Variants of a helical minibinder against a bacterial pyrophosphokinase

The starting design was a minibinder of 91 residues that laid its second and third helices across a patch of helices and loops on its target, a bacterial 2-amino-4-hydroxy-6-hydroxymethyldihydropteridine pyrophosphokinase. All the structures and outcomes described here were computed, and none was measured in an experiment.

Target sequence: MSDAHVDAFIAVGSNIEPERNVARALQFLQQQVRVAASSTFYWTTPVGRLDQPRFLNGVWRVETCLSPSSLKFDVLRDIESKLGRVRTMDKYAPRTIDLDVLLHGRVVLSDPDLQIPDPDIRERPFIVVPLLELAPDLTMPDTGEPIAALVDNRTWARLEPAEAVTERLRQTLARPRTLSSEP

Starting binder sequence: DEELEKIDKAMGKEFKKVLKRVEKHLKKLSPDSPVSQFFAKLVNMAKDYEKMIAETGDKDEKKELKREKRQLLYIFIQAGKVFIARQEALE

Backbone model:
């Protein structure tokens, strides 16, 4: 019997100092779970307001034995708090970082505070495209539908790759982690 | 202009290299598998862009189609590298 590490997929978003805050979020996340891969990150424009800062969006694949609840509430929310995110009733409040669980192995959850698969997979190109980049062979755990079937010809043409940010994040992942300072 | 042509040539070369390796691993899978369908869809879209670029006379439209094709090829290359790495780790 193996310890059941599963792939979990984390949606990442920021529109306040997004390059800095996404890099910081990755550093904090790496201290708690194995981050196995980063998608391309994309610049996206908020709907209806051209004067708002652009979002930086992407997906991380982690390998974990944490439950979905522990991952979201003990790890991701702790990182959001460390990066100064204050949760309010104002849905338009600025966001230093958004971290959420998209998928966690083959788990299906319908709790109001933790819905897996995350509905945004079906609704947001800036979620489904980076997810497909990391897991093109994946099916939705609730329906069996291939995630590739959720996109059409126009889905990825509207995303603007953040190539320099993406490269820096992947270089961070490629460096060996150490348990102590190196000489 | 000449710099963009160099970028397009380099990306085309990388795309072909990644495609060859992706196809090698896809032969081990059903053509109906989700990953086979995904990569086939992207290849077909790339062919569609080539056709539209060749047929378009408007310079601004052609420039935008080329940008969209570069974005598509970029996504293919990134997803392809992830797929290849995962397949080779399982072997």
């Amino acid at each position: 019997m193996s310890d059941a590490h599963v792939d979990a997929f984390i949606a990442v978003g920021s529109n306040i100092e997004p390059e800095r805050n996404v890099a910081r979020a990755l550093q904090f996340l790496q201290q708690q779970v194995r981050v196995a891969a980063s998608s391309t990150f994309y610049w996206t424009t908020p709907v209806g307001r051209l004067d708002q800062p652009r979002f930086l969006n992407g997906v991380w694949r982690v390998e974990t034995c944490l439950s979905p609840s522990s991952l979201k509430f003990d790890v991701l929310r702790d990182i959001e708090s460390k990066l100064g995110r204050v949760r309010t009733m104002d849905k338009y409040a600025p966001r230093t970082i958004d971290l959420d669980v998209l998928l966690h192995g083959r788990v299906v959850l319908s709790d109001p505070d933790l819905q897996i698969p995350d509905p945004d997979i079906r609704e947001r190109p800036f979620i489904v495209v980076p997810l497909l980049e990391l897991a093109p062979d994946l099916t939705m755990p609730d329906t069996g539908e291939p995630i590739a079937a959720l996109v059409d010809n126009r889905t990825w043409a509207r995303l603007e790759p953040a190539e320099a940010v993406t490269e820096r994040l992947r270089q961070t992942l490629a460096r060996p982690r150490t348990l102590s300072s190196e000489p | 202009d000449e710099e963009l042509e160099k970028i397009d040539k380099a990306m085309g070369k990388e795309f072909k290299k990644v495609l060859k390796r992706v196809e090698k691993h896809l032969k081990k899978l059903s053509p109906d598998s989700p990953v086979s369908q995904f990569f086939a869809k992207l290849v077909n879209m790339a062919k569609d862009y080539e056709k539209m670029i060749a047929e378009t006379g408007d310079k601004d439209e052609k420039k935008e189609l080329k940008r969209e094709k570069r974005q598509l090829l970029y996504i293919f290359i990134q997803a392809g590298k992830v797929f290849i790495a995962r397949q080779e780790a399982l072997e």

At the center of the interface lay the target's Trp156, surrounded by the binder's Phe38, Leu42 and Met45 from helix 2 and Leu72 and Ile75 from helix 3. The early part of helix 2 covered the target loop around Pro136, while the later part of helix 3 ran past the target's Glu133 and Leu134. Each mutant was made from the best design so far, the current lead, and compared with it, beginning with this one.

The first mutation, Q78N in helix 3, left predicted binding about the same. The glutamine had rested against the target's Glu133 and formed a hydrogen bond with its Arg170. The shorter asparagine stayed beside Glu133 but bonded to the target's Thr40 instead. One polar contact apparently made up for the other, and the starting design remained the current lead.

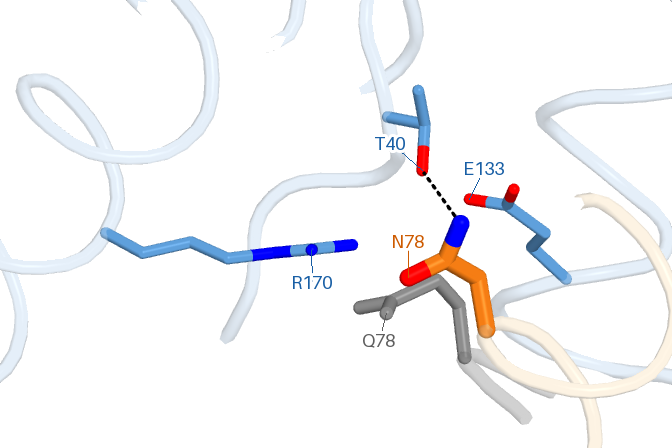
Q78N is shown with the old side chain in gray, the new one in orange, and the target's Thr40, Glu133 and Arg170 in blue. Only one of the repeated predictions is pictured each time, with dashes for its possible hydrogen bonds; only those that persist from model to model count as bonds in the text.

At the same position, Q78R also made no real difference to the modelled interaction. Arginine formed a salt bridge with the target's Glu133, but put a positive charge near the target's Arg170, where glutamine had made a hydrogen bond. Attraction and repulsion may have cancelled, although contacts also shifted elsewhere. The binder kept Gln78.

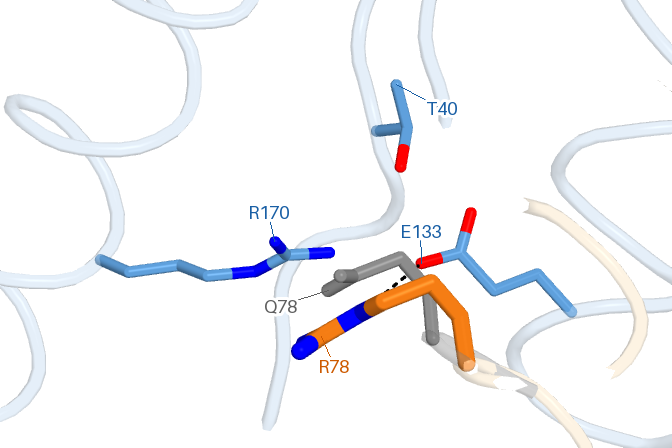
Q78R is shown with the target's Thr40, Glu133 and Arg170.

In helix 2, M45V left computed binding essentially level. Methionine had reached both Asn153 and Trp156 on the target, whereas the shorter, branched valine reached only Asn153. This suggested that the methionine's contact with the tryptophan contributed little. The mutation was not carried forward.

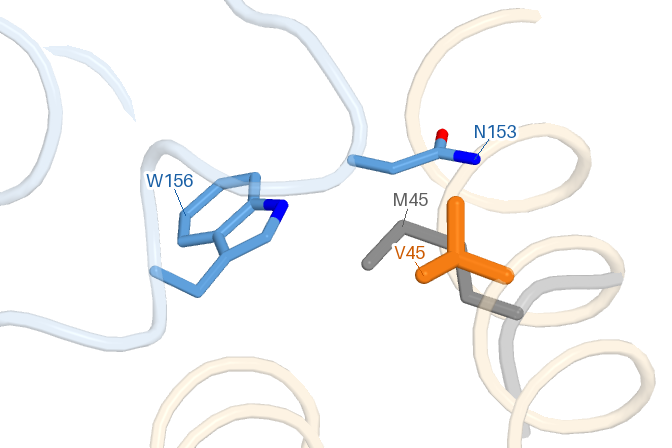
M45V appears beside the target's Asn153 and Trp156.

One turn earlier in that helix, L42H was predicted to destabilize the complex. Leucine had lain against the target's Trp156, and with histidine the binder could no longer be placed reliably, so there were no new contacts to interpret. A polar ring was probably a poor substitute within this hydrophobic cluster, and the leucine stayed.

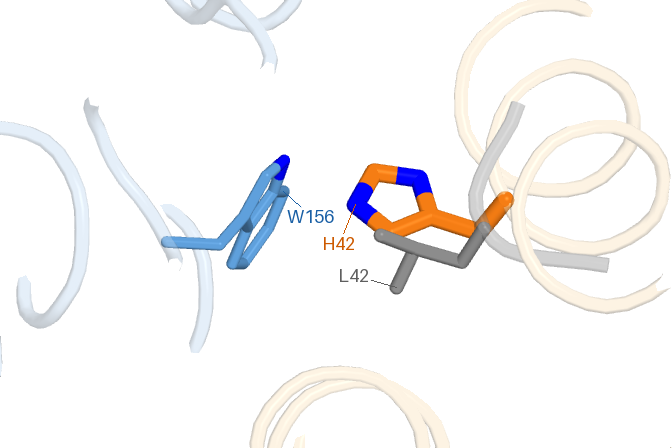
L42H is drawn with the target's Trp156.

With V82R, farther along helix 3, the modelled interface deteriorated. Valine had made a nonpolar contact with the target's Leu134, while the mutant's position on the target was uncertain. A long, charged side chain plausibly did not suit a spot that had held a compact hydrophobic one. The starting design was still the current lead.

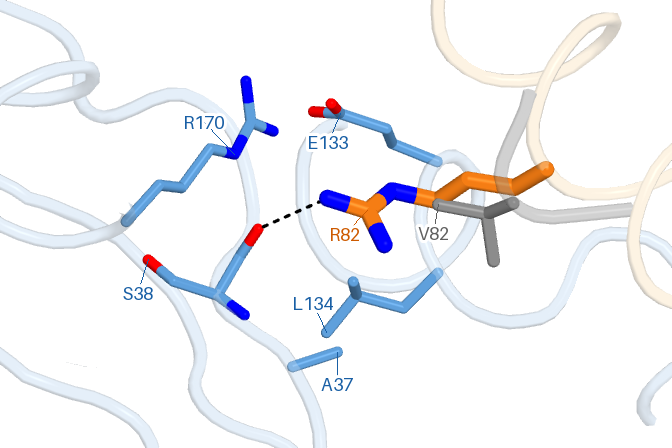
V82R is shown among the target's Ala37, Ser38, Glu133, Leu134 and Arg170.

With M45Y, back in helix 2, the modelled interface improved. Where methionine had touched the target's Asn153 and Trp156, tyrosine lay against Asp152 and Asn153. Its broad ring and polar tip may have suited this polar loop, covering surface that neither methionine nor valine had reached. This mutant became the current lead.

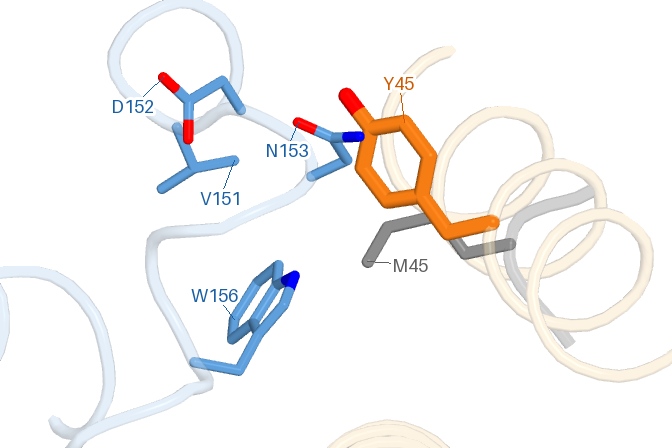
M45Y is shown with the target's Val151, Asp152, Asn153 and Trp156.

Changing that residue again, Y45H, made predicted binding weaker. Histidine retained the tyrosine's contacts with the target's Asp152 and Asn153 and even added Trp156, so the contacts alone did not explain the result. The smaller, more polar ring may have buried less favorably. The binder kept Tyr45.

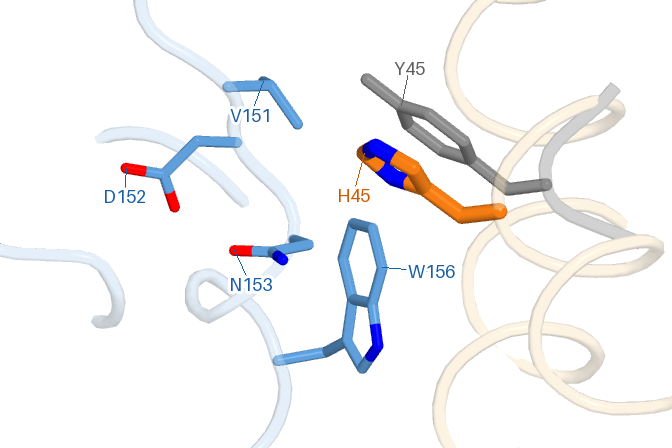
Y45H appears alongside the target's Val151, Asp152, Asn153 and Trp156.

Computed binding went down with Y49Q, one turn farther along helix 2. This tyrosine had only grazed the target's Asn153, and glutamine found no lasting partner. The binder's Glu68 also lost its contact with the target's Ala157, so the ring may have helped to seat the binder more than its slight direct contact implied. The mutation was dropped.

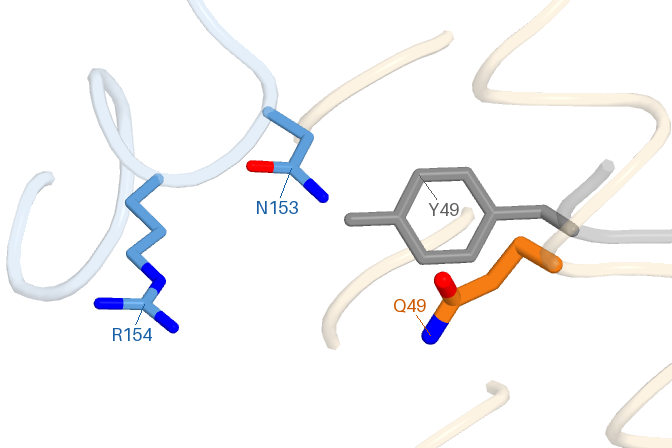
Y49Q is drawn near the target's Asn153 and Arg154.

The next mutation, F38M in helix 2, was predicted to stabilize the complex. Methionine met the same target residues as phenylalanine had: Leu132, Pro136 and Ala148. The differences lay elsewhere, as the binder's Pro34 and Lys41 gained contacts with the target's Thr139 and Ala148, respectively, and the binder's Tyr49 formed a hydrogen bond with the target's Trp156. A flexible hydrophobic chain in place of a rigid ring may have let the helix settle more closely. The current lead now carried M45Y+F38M.

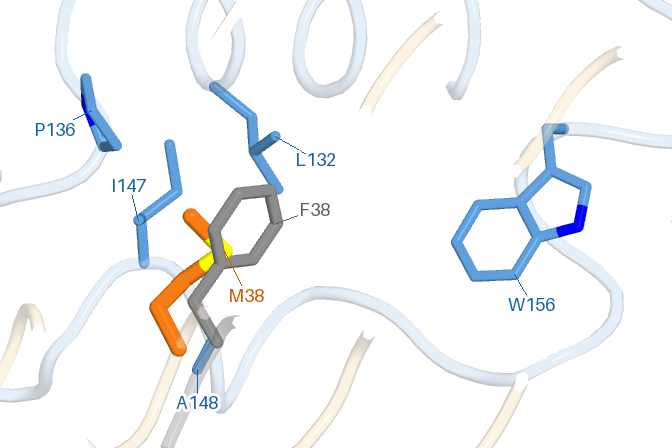
F38M is shown among the target's Leu132, Pro136, Ile147, Ala148 and Trp156.

In helix 3, I75R made the modelled interaction far weaker. Isoleucine had nestled against the target's Val129 and Trp156, and the arginine mutant had no dependable bound arrangement. The likely cause was a charge forced into the hydrophobic center of the interface, where it would be costly to strip away its water. The binder retained Ile75.

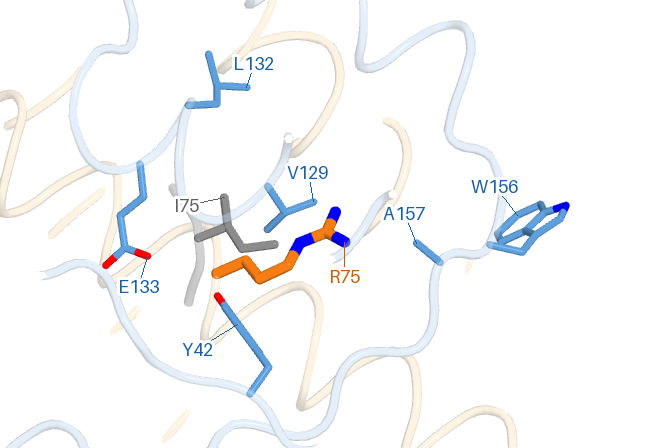
I75R is shown with the target's Tyr42, Val129, Leu132, Glu133, Trp156 and Ala157.

Computed binding went up with V35A, early in helix 2. Valine had touched the target's Pro136 and Asp137, while alanine touched only Asp137, so no added contact accounted for the gain. Alanine favors a helix more than valine does, and its small size may also have eased crowding against the target loop. The current lead became M45Y+F38M+V35A.

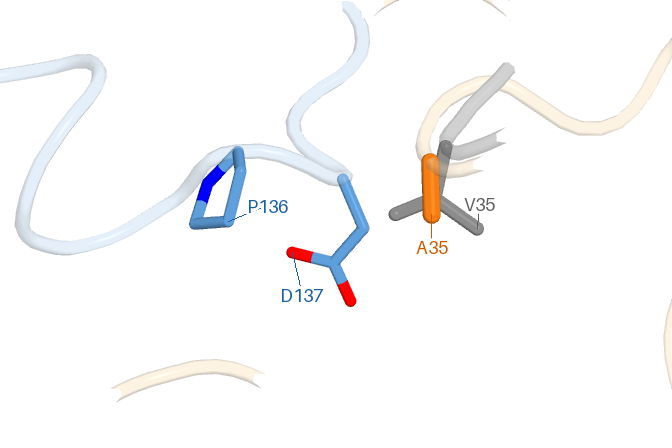
V35A appears next to the target's Pro136 and Asp137.

On that background, Y45G caused the modelled interface to deteriorate sharply. The tyrosine by then spanned the target's Asp152, Asn153 and Trp156, and glycine held none of them steadily. The binder's Met38, Lys41 and Tyr49 lost contacts too, although its Pro34 picked up the target's Pro146. Removing the side chain probably both uncovered the loop and loosened helix 2, since glycine is a poor helix former. The tyrosine was kept.

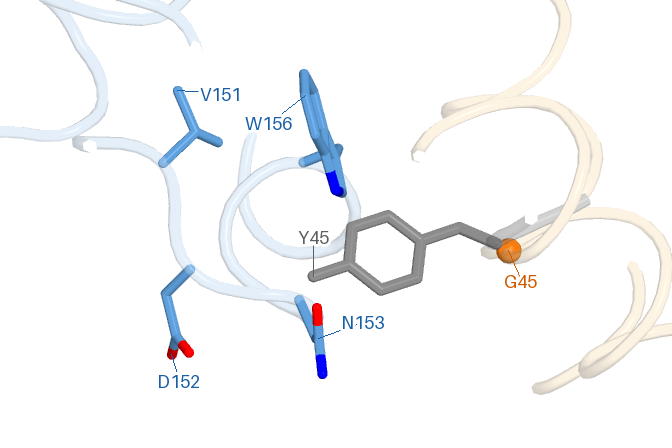
Y45G is drawn with the target's Val151, Asp152, Asn153 and Trp156.

Predicted binding was much weaker with L42V. Unlike leucine, valine did not maintain contact with the target's Trp156. The binder's Met38 also parted from the target's Ile147, and the binder's Tyr74 lost its hydrogen bond to the target's Thr40. Taken with the histidine mutant, this suggested that the position needed both hydrophobic character and sufficient reach. The current lead was unchanged.

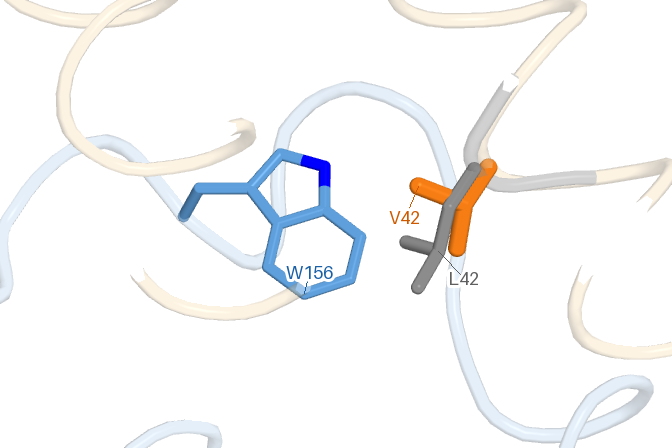
L42V is shown beside the target's Trp156.

The modelled interaction held about steady with L72M in helix 3. Leucine and methionine each leaned on the target's Trp156, and one nonpolar chain of similar size seemed to serve as well as the other. With no advantage to the exchange, the binder kept Leu72.

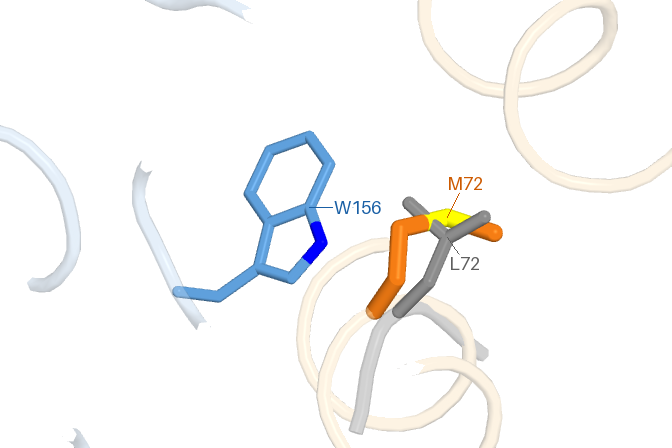
L72M appears with the target's Trp156.

Nearby, Y74F had little effect on computed binding. Phenylalanine lacked the hydroxyl that had bonded to the target's Thr40, but its ring still lay against Thr40, Pro161 and Glu163. That hydrogen bond therefore appeared dispensable, perhaps because water could satisfy the same groups. The current lead kept its tyrosine.

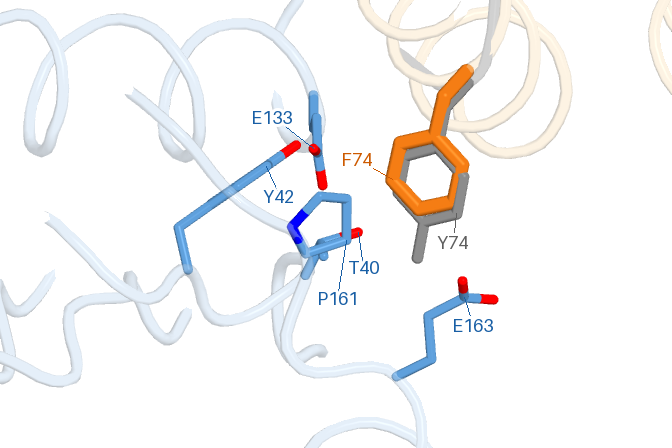
Y74F is shown among the target's Thr40, Tyr42, Glu133, Pro161 and Glu163.

In helix 2, F39W was predicted to destabilize the complex severely. Tryptophan touched the target's Pro136 just as phenylalanine had, but the binder's Pro34 and Ala35 both lost the target's Asp137, and the binder's Met38 lost the target's Ile147. The larger ring may have propped this end of the helix away from the surface. The mutation was not retained.

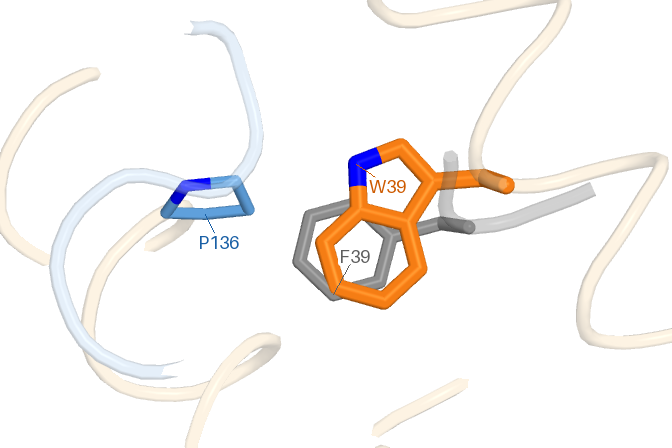
F39W is drawn next to the target's Pro136.

The best design overall was therefore M45Y+F38M+V35A, with all its mutations in helix 2. Its predicted binding was far stronger than that of the starting design, and its interface was modelled with confidence.

Final binder sequence: DEELEKIDKAMGKEFKKVLKRVEKHLKKLSPDSPASQMFAKLVNYAKDYEKMIAETGDKDEKKELKREKRQLLYIFIQAGKVFIARQEALE

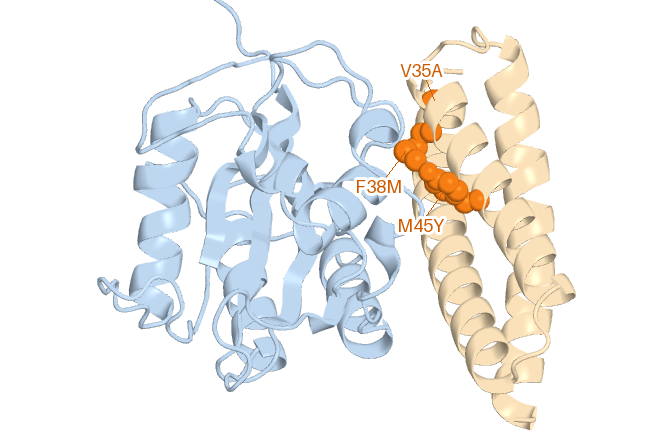
The whole final complex is shown with the target in pale blue, the binder in pale orange, and the side chains changed by M45Y+F38M+V35A as orange spheres.

Taken together, the predictions favored a binder that enclosed the target's Trp156 in hydrophobic side chains, with leucine at binder position 42, isoleucine at 75, and either leucine or methionine at 72. Along helix 2 they favored a small residue at 35, a flexible hydrophobic one at 38, phenylalanine over tryptophan at 39, and tyrosines at 45 and 49 facing the target loop around Asn153. In helix 3, position 74 accepted either tyrosine or phenylalanine, position 78 tolerated each polar side chain tried, and valine suited position 82 beside the target's Leu134.

The changes to avoid, by the same predictions, were arginine at binder positions 75 or 82, a polar or shorter side chain at 42, smaller replacements for the tyrosines at 45 and 49, and extra bulk at 39 against the target's Pro136.